# Mutating a nanobody against a DsrE family protein

The target is a DsrE family protein from unclassified Caldivirga.

Target sequence: MVKVLFLIMSGDQKMDLALRMAAASVANKRFDDLKVIFFGPSQERLLNLQGQAKEDFDMLLKSGNVDSACVNYAKGKGIDSSLLKLKLDLKPAGDRLAYYVNNGYQVLTF

Starting nanobody, numbered sequentially rather than by an antibody scheme: QVQLVESGGGLVQAGGSLRLSCAASGSEFRFSLMGWYRQAPGKQRELVAAISSSGGTVYADSVKGRFTLSRDNAKNTVYLQMNSLKPEDTAVYYCNVNGGEKYWGQGTQVTVSS

Modelled complex:
């Protein structure tokens, strides 16, 4: 049984597909655990997410499958307050990536 | 599972102060986003303030400069200091962890009289 981390960096349709796959994987219990970290351009796209991708993000957040978005990137772009309003925690992405890798998660990047 | 205990609500005159507390138990509090939300009768629940696990804060525009959110990781508690209260601050205030839908407890009533 595998634990996975979705590291979502892309701020385009690749992110939307990653969210769709993550939400479906959680619903179908494909993994022992699935966590999501947003790092980089994906954090900006979160602010304008619509349709199915928004529904998938909201479901993942509500079910406890979203770890965080990167605090340093968010501050650098001036979007940290906006992301907190989405109920998304902000953490140092490097520390969180290391935590999951050291705890046996396989990393999938998008 | 996180268990949340909200306290500190009450009746206060306009211009007065209250301090709300939310004690969390049974979880990794210091690694969680903590927030206060409020709901007035006939209105949607709205964010009042949130504090990230990294210590950053966000406030609703209507409360900026009057409310201060803090966390004490040693006590697994968040505090909402509410100063210069106005009648429009009257609502039930809810503490929430990571925005989870199931963790909307009973809340604590804040009533501000003129």
């Amino acid at each position: 049984m595998v634990k996975v981390l979705f590291l979502i960096m892309s701020g385009d349709q690749k992110m939307d597909l990653a969210l769709r796959m993550a939400a479906a994987s959680v619903a179908n219990k494909r993994f022992d655990d699935l966590k999501v970290i947003f790092f980089g351009p994906s954090q900006e796209r979160l602010l304008n997410l619509q349709g199915q991708a928004k529904e998938d993000f909201d479901m993942l957040l509500k079910s406890g499958n979203v770890d965080s978005a990167c605090v340093n990137y968010a501050k650098g772009k001036g979007i940290d307050s906006s992301l907190l309003k989405l109920k998304l925690d902000l953490k140092p992405a490097g520390d969180r990536l290391a935590y999951y890798v050291n705890n046996g998660y396989q990393v999938l990047t998008f | 599972q996180v268990q949340l205990v909200e306290s500190g609500g009450g009746l206060v005159q306009a211009g007065g102060s209250l301090r709300l507390s939310c004690a969390a138990s049974g979880s990794e509090f210091r690694f969680s986003l903590m927030g206060w939300y409020r709901q007035a009768p006939g209105k949607q629940r709205e964010l009042v303030a949130a504090i990230s696990s990294s210590g950053g804060t966000v406030y609703a525009d209507s409360v900026k400069g009057r409310f201060t959110l803090s966390r004490d990781n040693a006590k697994n508690t968040v505090y909402l200091q509410m100063n210069s209260l106005k009648p429009e601050d009257t609502a039930v205030y809810y503490c929430n962890v990571n925005g989870g839908e199931k963790y909307w407890g009973q809340g604590t009533q804040v009533t501000v009289s003129s």

All structures and effects on binding described here are computed predictions, not laboratory measurements.

## The CDR2 tip and the target's backbone

Round 1 tries S54A. Should it be adopted, the target is predicted to be held more weakly. In the starting design, S54 of CDR2 hydrogen-bonds to the backbone of target L90. Alanine lacks the hydroxyl for that bond, which may be why the variant cannot be placed reliably on the target. The starting design remains the parent, the best design so far and the one that receives the next mutation.

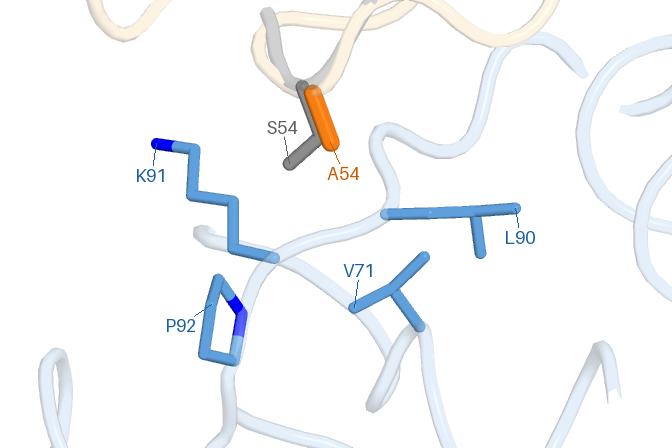
S54A beside target V71, L90, K91 and P92, with the old side chain in gray, the new one in orange and target residues in blue. Each close-up shows one of several predicted models, with close polar atoms joined by dashes; the description keeps to bonds found in a majority of the models.

In round 2, S54T is examined, and predicted binding is enhanced by it. Threonine keeps the hydrogen bond to the backbone of target L90, while nearby binder S52 gains hydrogen bonds to that backbone and to target D89. Together with round 1, this suggests that the hydroxyl matters and that a branched side chain may help steady the loop. S54T is carried forward.

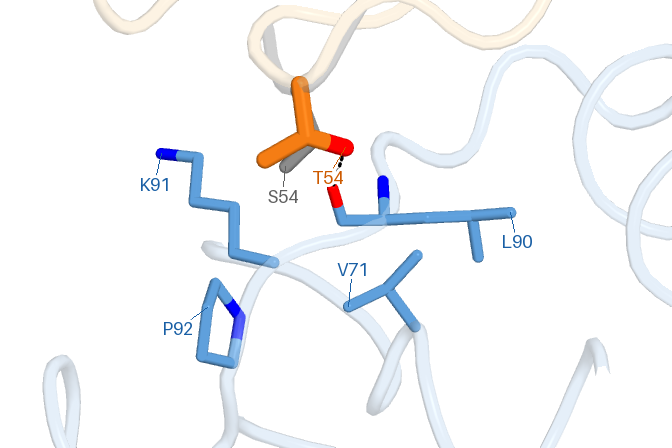
S54T with target V71, L90, K91 and P92.

## The surface facing target L84

A note on L33A/V58A/G99F, in round 3: computed binding goes up. In CDR3, G99 only grazes target K87, whereas F99 lies against both L84 and K87. In CDR1, A33 still touches target D89 but gives up the leucine's contact with K87 and the backbone hydrogen bond to D89. In CDR2, A58 meets target S81, L84 and K85, as the valine does.

Elsewhere, binder A50 and S52 settle against target L84, and the backbone of binder Y59 bonds to target K85. Binder F31 and S52 lose their hydrogen bonds to target K91 and D89, respectively, and binder Y37 leaves target K87. Better burial of the hydrophobic L84 plausibly outweighs these losses, though no single mutation can take the credit. All three enter the parent.

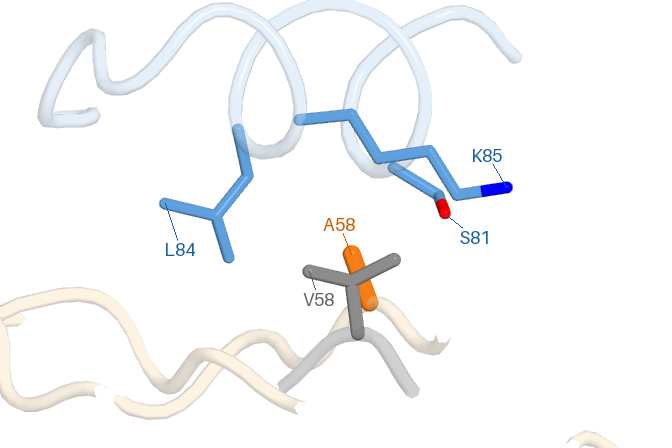
V58A with target S81, L84 and K85.

Round 4 tests A50I, and in silico the variant's affinity declines relative to the parent. A50 in CDR2 rests against target L84, yet the larger isoleucine hardly reaches it. Binder F99 picks up contacts with target L88 and D89, but the parent's salt bridge from framework D61 to target K85 disappears. The extra bulk seems to shift the fit, so A50 stays.

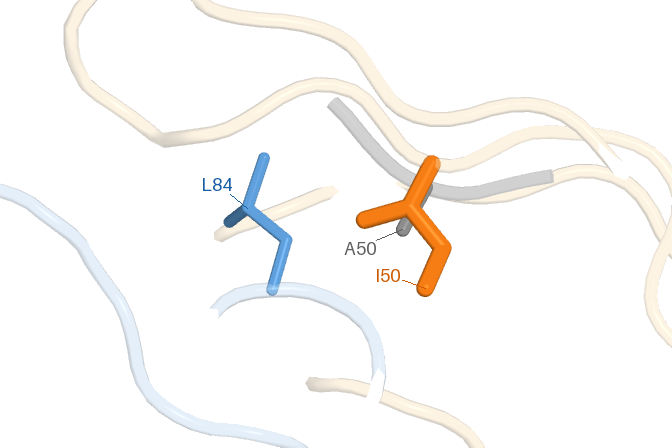
A50I with target L84.

## CDR1 and its neighbour CDR2

With S32K/S52R applied in round 5, binding is expected to be sharply reduced. In the parent, S32 of CDR1 just brushes target D89, and S52 sits against target L84. The variant has no dependable modelled placement. A long, charged arginine may fit poorly beside the leucine, but its effect cannot be separated from the lysine's. Neither mutation is kept.

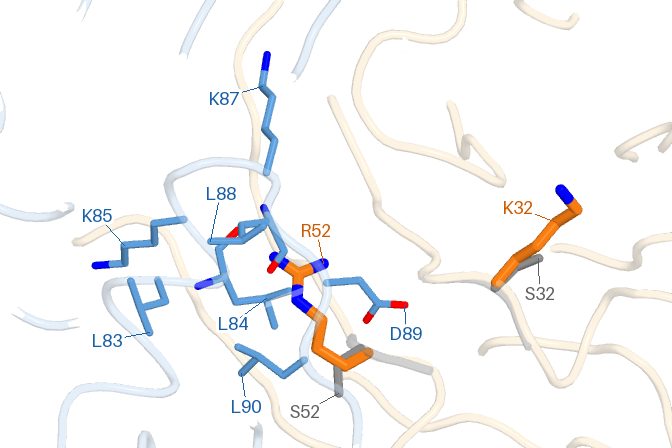
S32K/S52R laid onto the parent's pose, with target L83, L84, K85, K87, L88, D89 and L90.

Should E28V, the mutation of round 6, be adopted, the target is predicted to be held far more weakly. E28 in CDR1 has no steady contact with the target, yet replacing it leaves the whole complex uncertain. The contacts do not explain this result. The parent keeps E28.

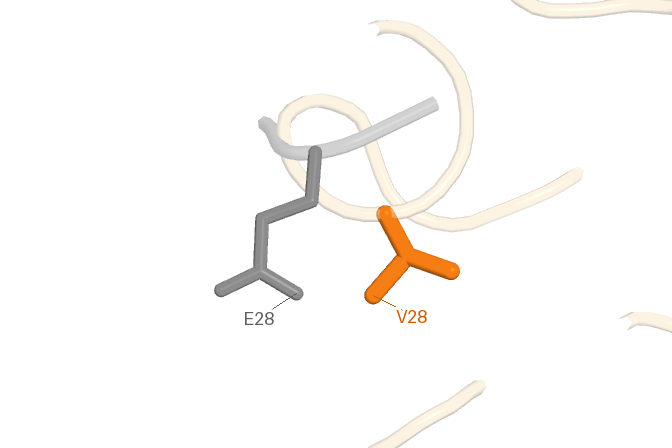
E28V laid onto the parent's pose, with no target residue near enough to be drawn.

In round 7, S52T is examined, and modelled binding is greatly diminished by it. The serine's contact with target L84 gives way to an unreliable binding mode. Threonine retains the hydroxyl and adds only a methyl group, so crowding is a reasonable inference. The same exchange is favored at position 54, which shows how much a conservative mutation depends on its surroundings. S52T is dropped.

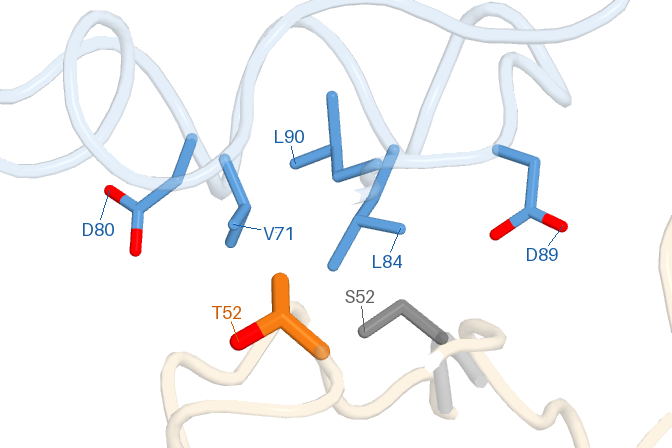
S52T with target V71, D80, L84, D89 and L90.

## CDR3 beside target L84 and K87

A note on F99I, in round 8: predicted binding goes down steeply. The parent's phenylalanine spans target L84 and K87, and a flat ring suits both a leucine and the hydrocarbon stem of a lysine. With isoleucine, no convincing complex emerges. It is also hydrophobic, but shorter and branched, so reach and shape probably matter here. F99 stays.

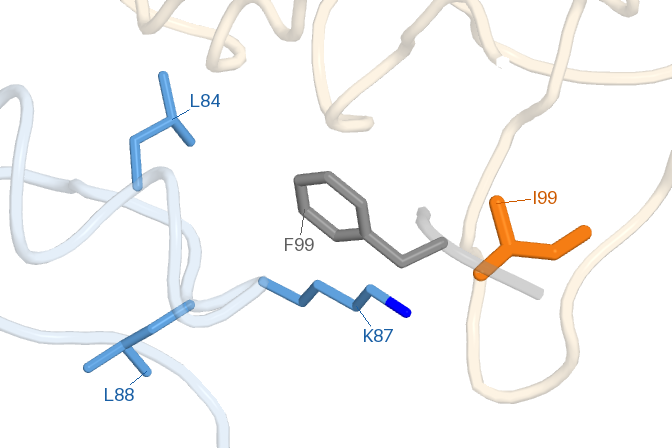
F99I laid onto the parent's pose, with target L84, K87 and L88.

Round 9 tests F99Y, whose in silico affinity falls far below the parent's. Tyrosine preserves the ring that lies on target L84 and K87, but the variant's position on the target is uncertain. Its added hydroxyl may lack room or a hydrogen-bond partner. An aromatic ring alone appears insufficient, and the parent retains phenylalanine.

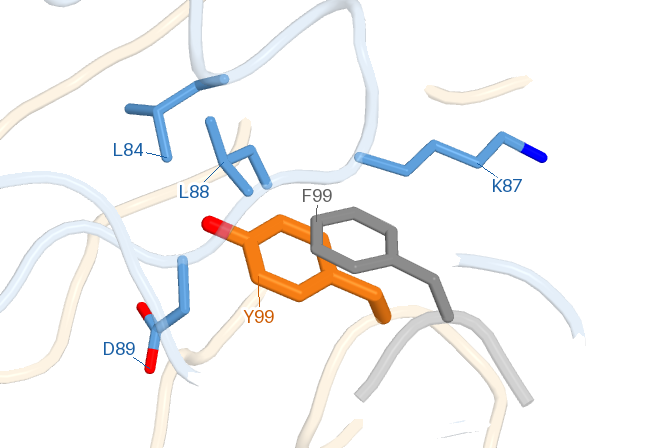
F99Y with target L84, K87, L88 and D89.

## CDR2 along the target's helix and loop

With S52V/T54P applied in round 10, computed binding is much reduced. The parent uses these positions to touch target L84 and bond to the backbone of target L90, whereas the variant finds no clear placement. Valine is branched like the threonine of round 7, and proline removes the hydroxyl and constrains the loop. Either could be responsible, and both are discarded.

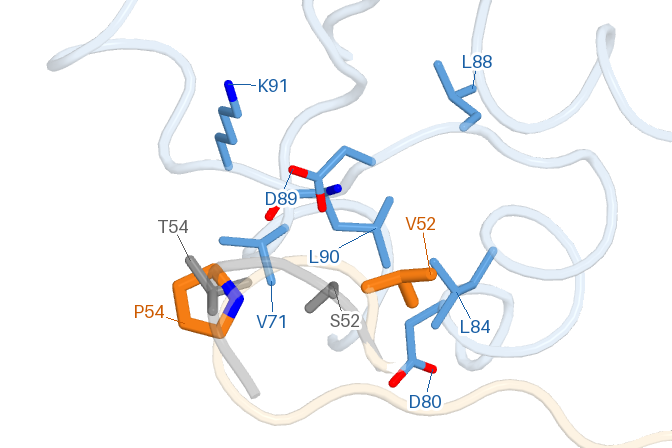
S52V/T54P laid onto the parent's pose, with target V71, D80, L84, L88, D89, L90 and K91.

Should A58E be adopted in round 11, the target is expected to be held much more weakly. Binder A58 lies against the target helix at S81, L84 and K85. Glutamate could in principle pair with that lysine, but the prediction yields no trustworthy arrangement. Since both valine and alanine sit here in earlier designs, the site probably prefers a compact, nonpolar group. A58 is retained.

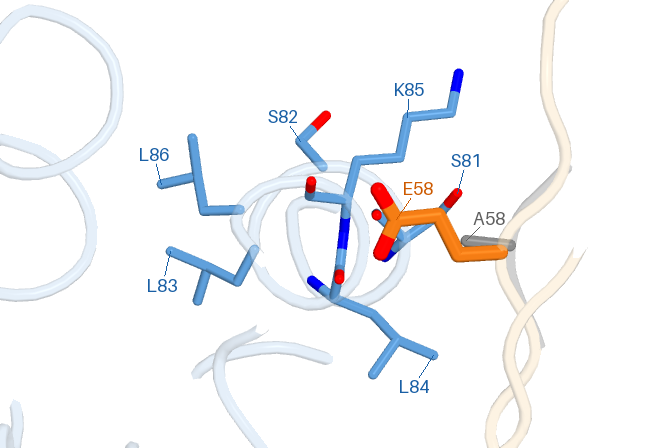
A58E laid onto the parent's pose, with target S81, S82, L83, L84, K85 and L86.

In round 12, A50W is examined, and predicted binding is severely diminished by it. Where alanine touches only target L84, tryptophan contacts L84 and K85 and hydrogen-bonds to the L84 backbone. However, binder A58 loses its contacts with target S81 and K85, and binder Y59 loses its backbone bond to K85. As with A50I, bulk appears to dislodge other parts of the interface, so a residue can gain contacts while the design suffers. The parent is unchanged.

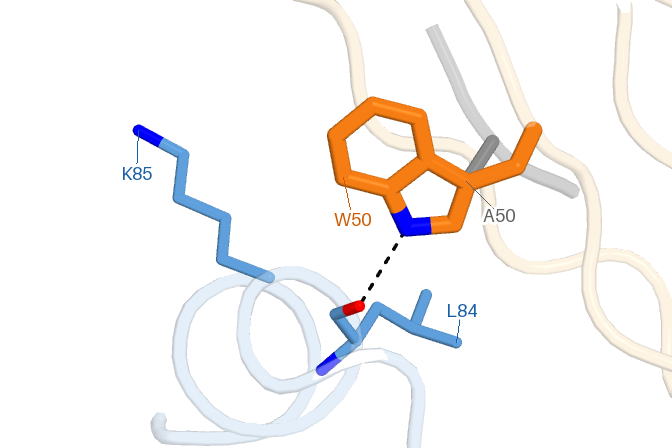
A50W with target L84 and K85.

## The three CDRs at the target's loop

A note on F31P/S53G/E101F, in round 13: modelled binding goes down by a wide margin. In the parent, F31 only skims target D89 and K91, and E101 only skims target K87. Binder S53, however, hydrogen-bonds to target D89 through both backbone and side chain. The variant cannot be positioned with confidence. Loss of the serine hydroxyl is one possible cause, alongside altered loop shapes and the removal of a negative charge near K87. None of these mutations is kept.

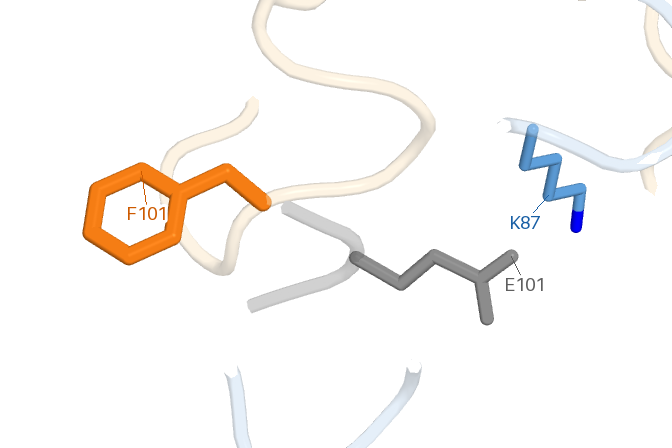
E101F laid onto the parent's pose, with target K87.

## Around target L84, L90 and K91

Round 14 tests S52Y, and in silico affinity drops far below that of the parent. A large ring replaces the small serine against target L84, and no reliable complex results. This fits the idea of a tight space, since every variant so far with a larger residue at binder position 52 fares much worse. S52Y is set aside.

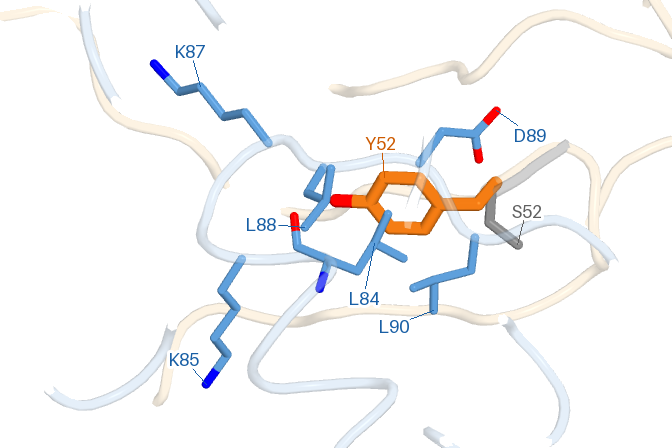
S52Y laid onto the parent's pose, with target L84, K85, K87, L88, D89 and L90.

With S52A applied in round 15, binding is predicted to be enhanced. Alanine maintains the contact with target L84, and binder T54 now also rests on target V71. The serine hydroxyl thus seems dispensable in this parent, and a smaller, nonpolar side chain may let CDR2 sit closer. S52A joins the parent.

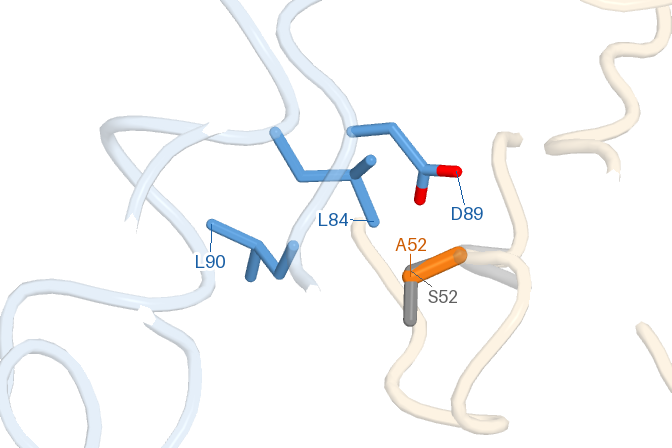
S52A with target L84, D89 and L90.

Should F31D/G56V be adopted in round 16, the target is predicted to be held more tightly. In CDR1, the marginal contact of F31 with target D89 and K91 gives way to a hydrogen bond from the D31 backbone to K91. In CDR2, G56 scarcely meets target L84, while V56 presses against target D80 and L90. The backbone of neighbouring binder T57 also gains a bond to target S81. Valine plausibly fills space that glycine leaves empty, and aspartate may suit the nearby lysine, but their contributions are not separated. Both are carried forward.

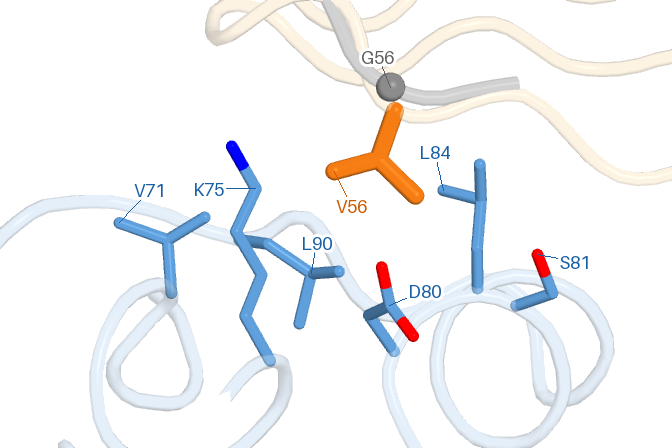
G56V with target V71, K75, D80, S81, L84 and L90.

## The whole interface

The best design carries F31D/L33A/S52A/S54T/G56V/V58A/G99F. Its predicted binding is far better than that of the starting nanobody, and its interface is modelled with confidence.

Final sequence: QVQLVESGGGLVQAGGSLRLSCAASGSEFRDSAMGWYRQAPGKQRELVAAIASTGVTAYADSVKGRFTLSRDNAKNTVYLQMNSLKPEDTAVYYCNVNFGEKYWGQGTQVTVSS

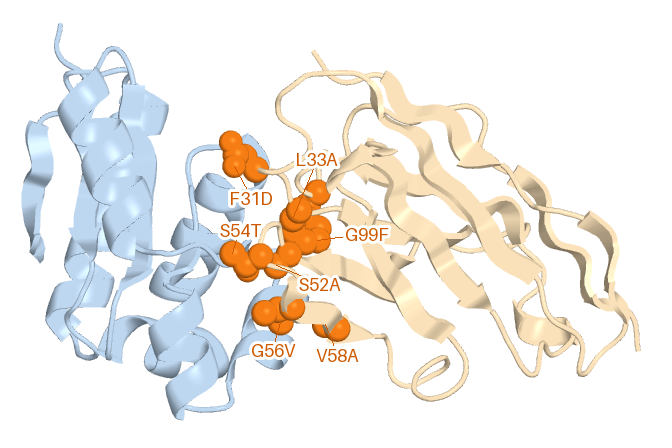
The whole final complex, with the target in pale blue, the binder in pale orange and side chains that differ from the start as orange spheres.

The predictions favor a binder that surrounds target L84 with small nonpolar side chains and one ring. That means alanine at CDR2 positions 50, 52 and 58, and phenylalanine at CDR3 position 99, where it also covers target K87. Valine at binder position 56 extends the packing to target D80 and L90, and A33 rests on target D89, although each arrives only alongside other mutations.

Around this centre, the favored design makes polar contacts. Binder S53 bonds to target D89, and position 54 does best with threonine, which bonds to the backbone of target L90 and touches V71. The backbones of binder D31, T57 and Y59 bond to target K91, S81 and K85, respectively. The acidic binder residues D61 and E101 form salt bridges with target K85 and K87.

The predictions argue against bulky or branched side chains at binder positions 50 and 52, glutamate at 58, loss of the hydroxyl at 54, and isoleucine or tyrosine at 99. They also favor glutamate over valine at position 28, for reasons the contacts do not reveal.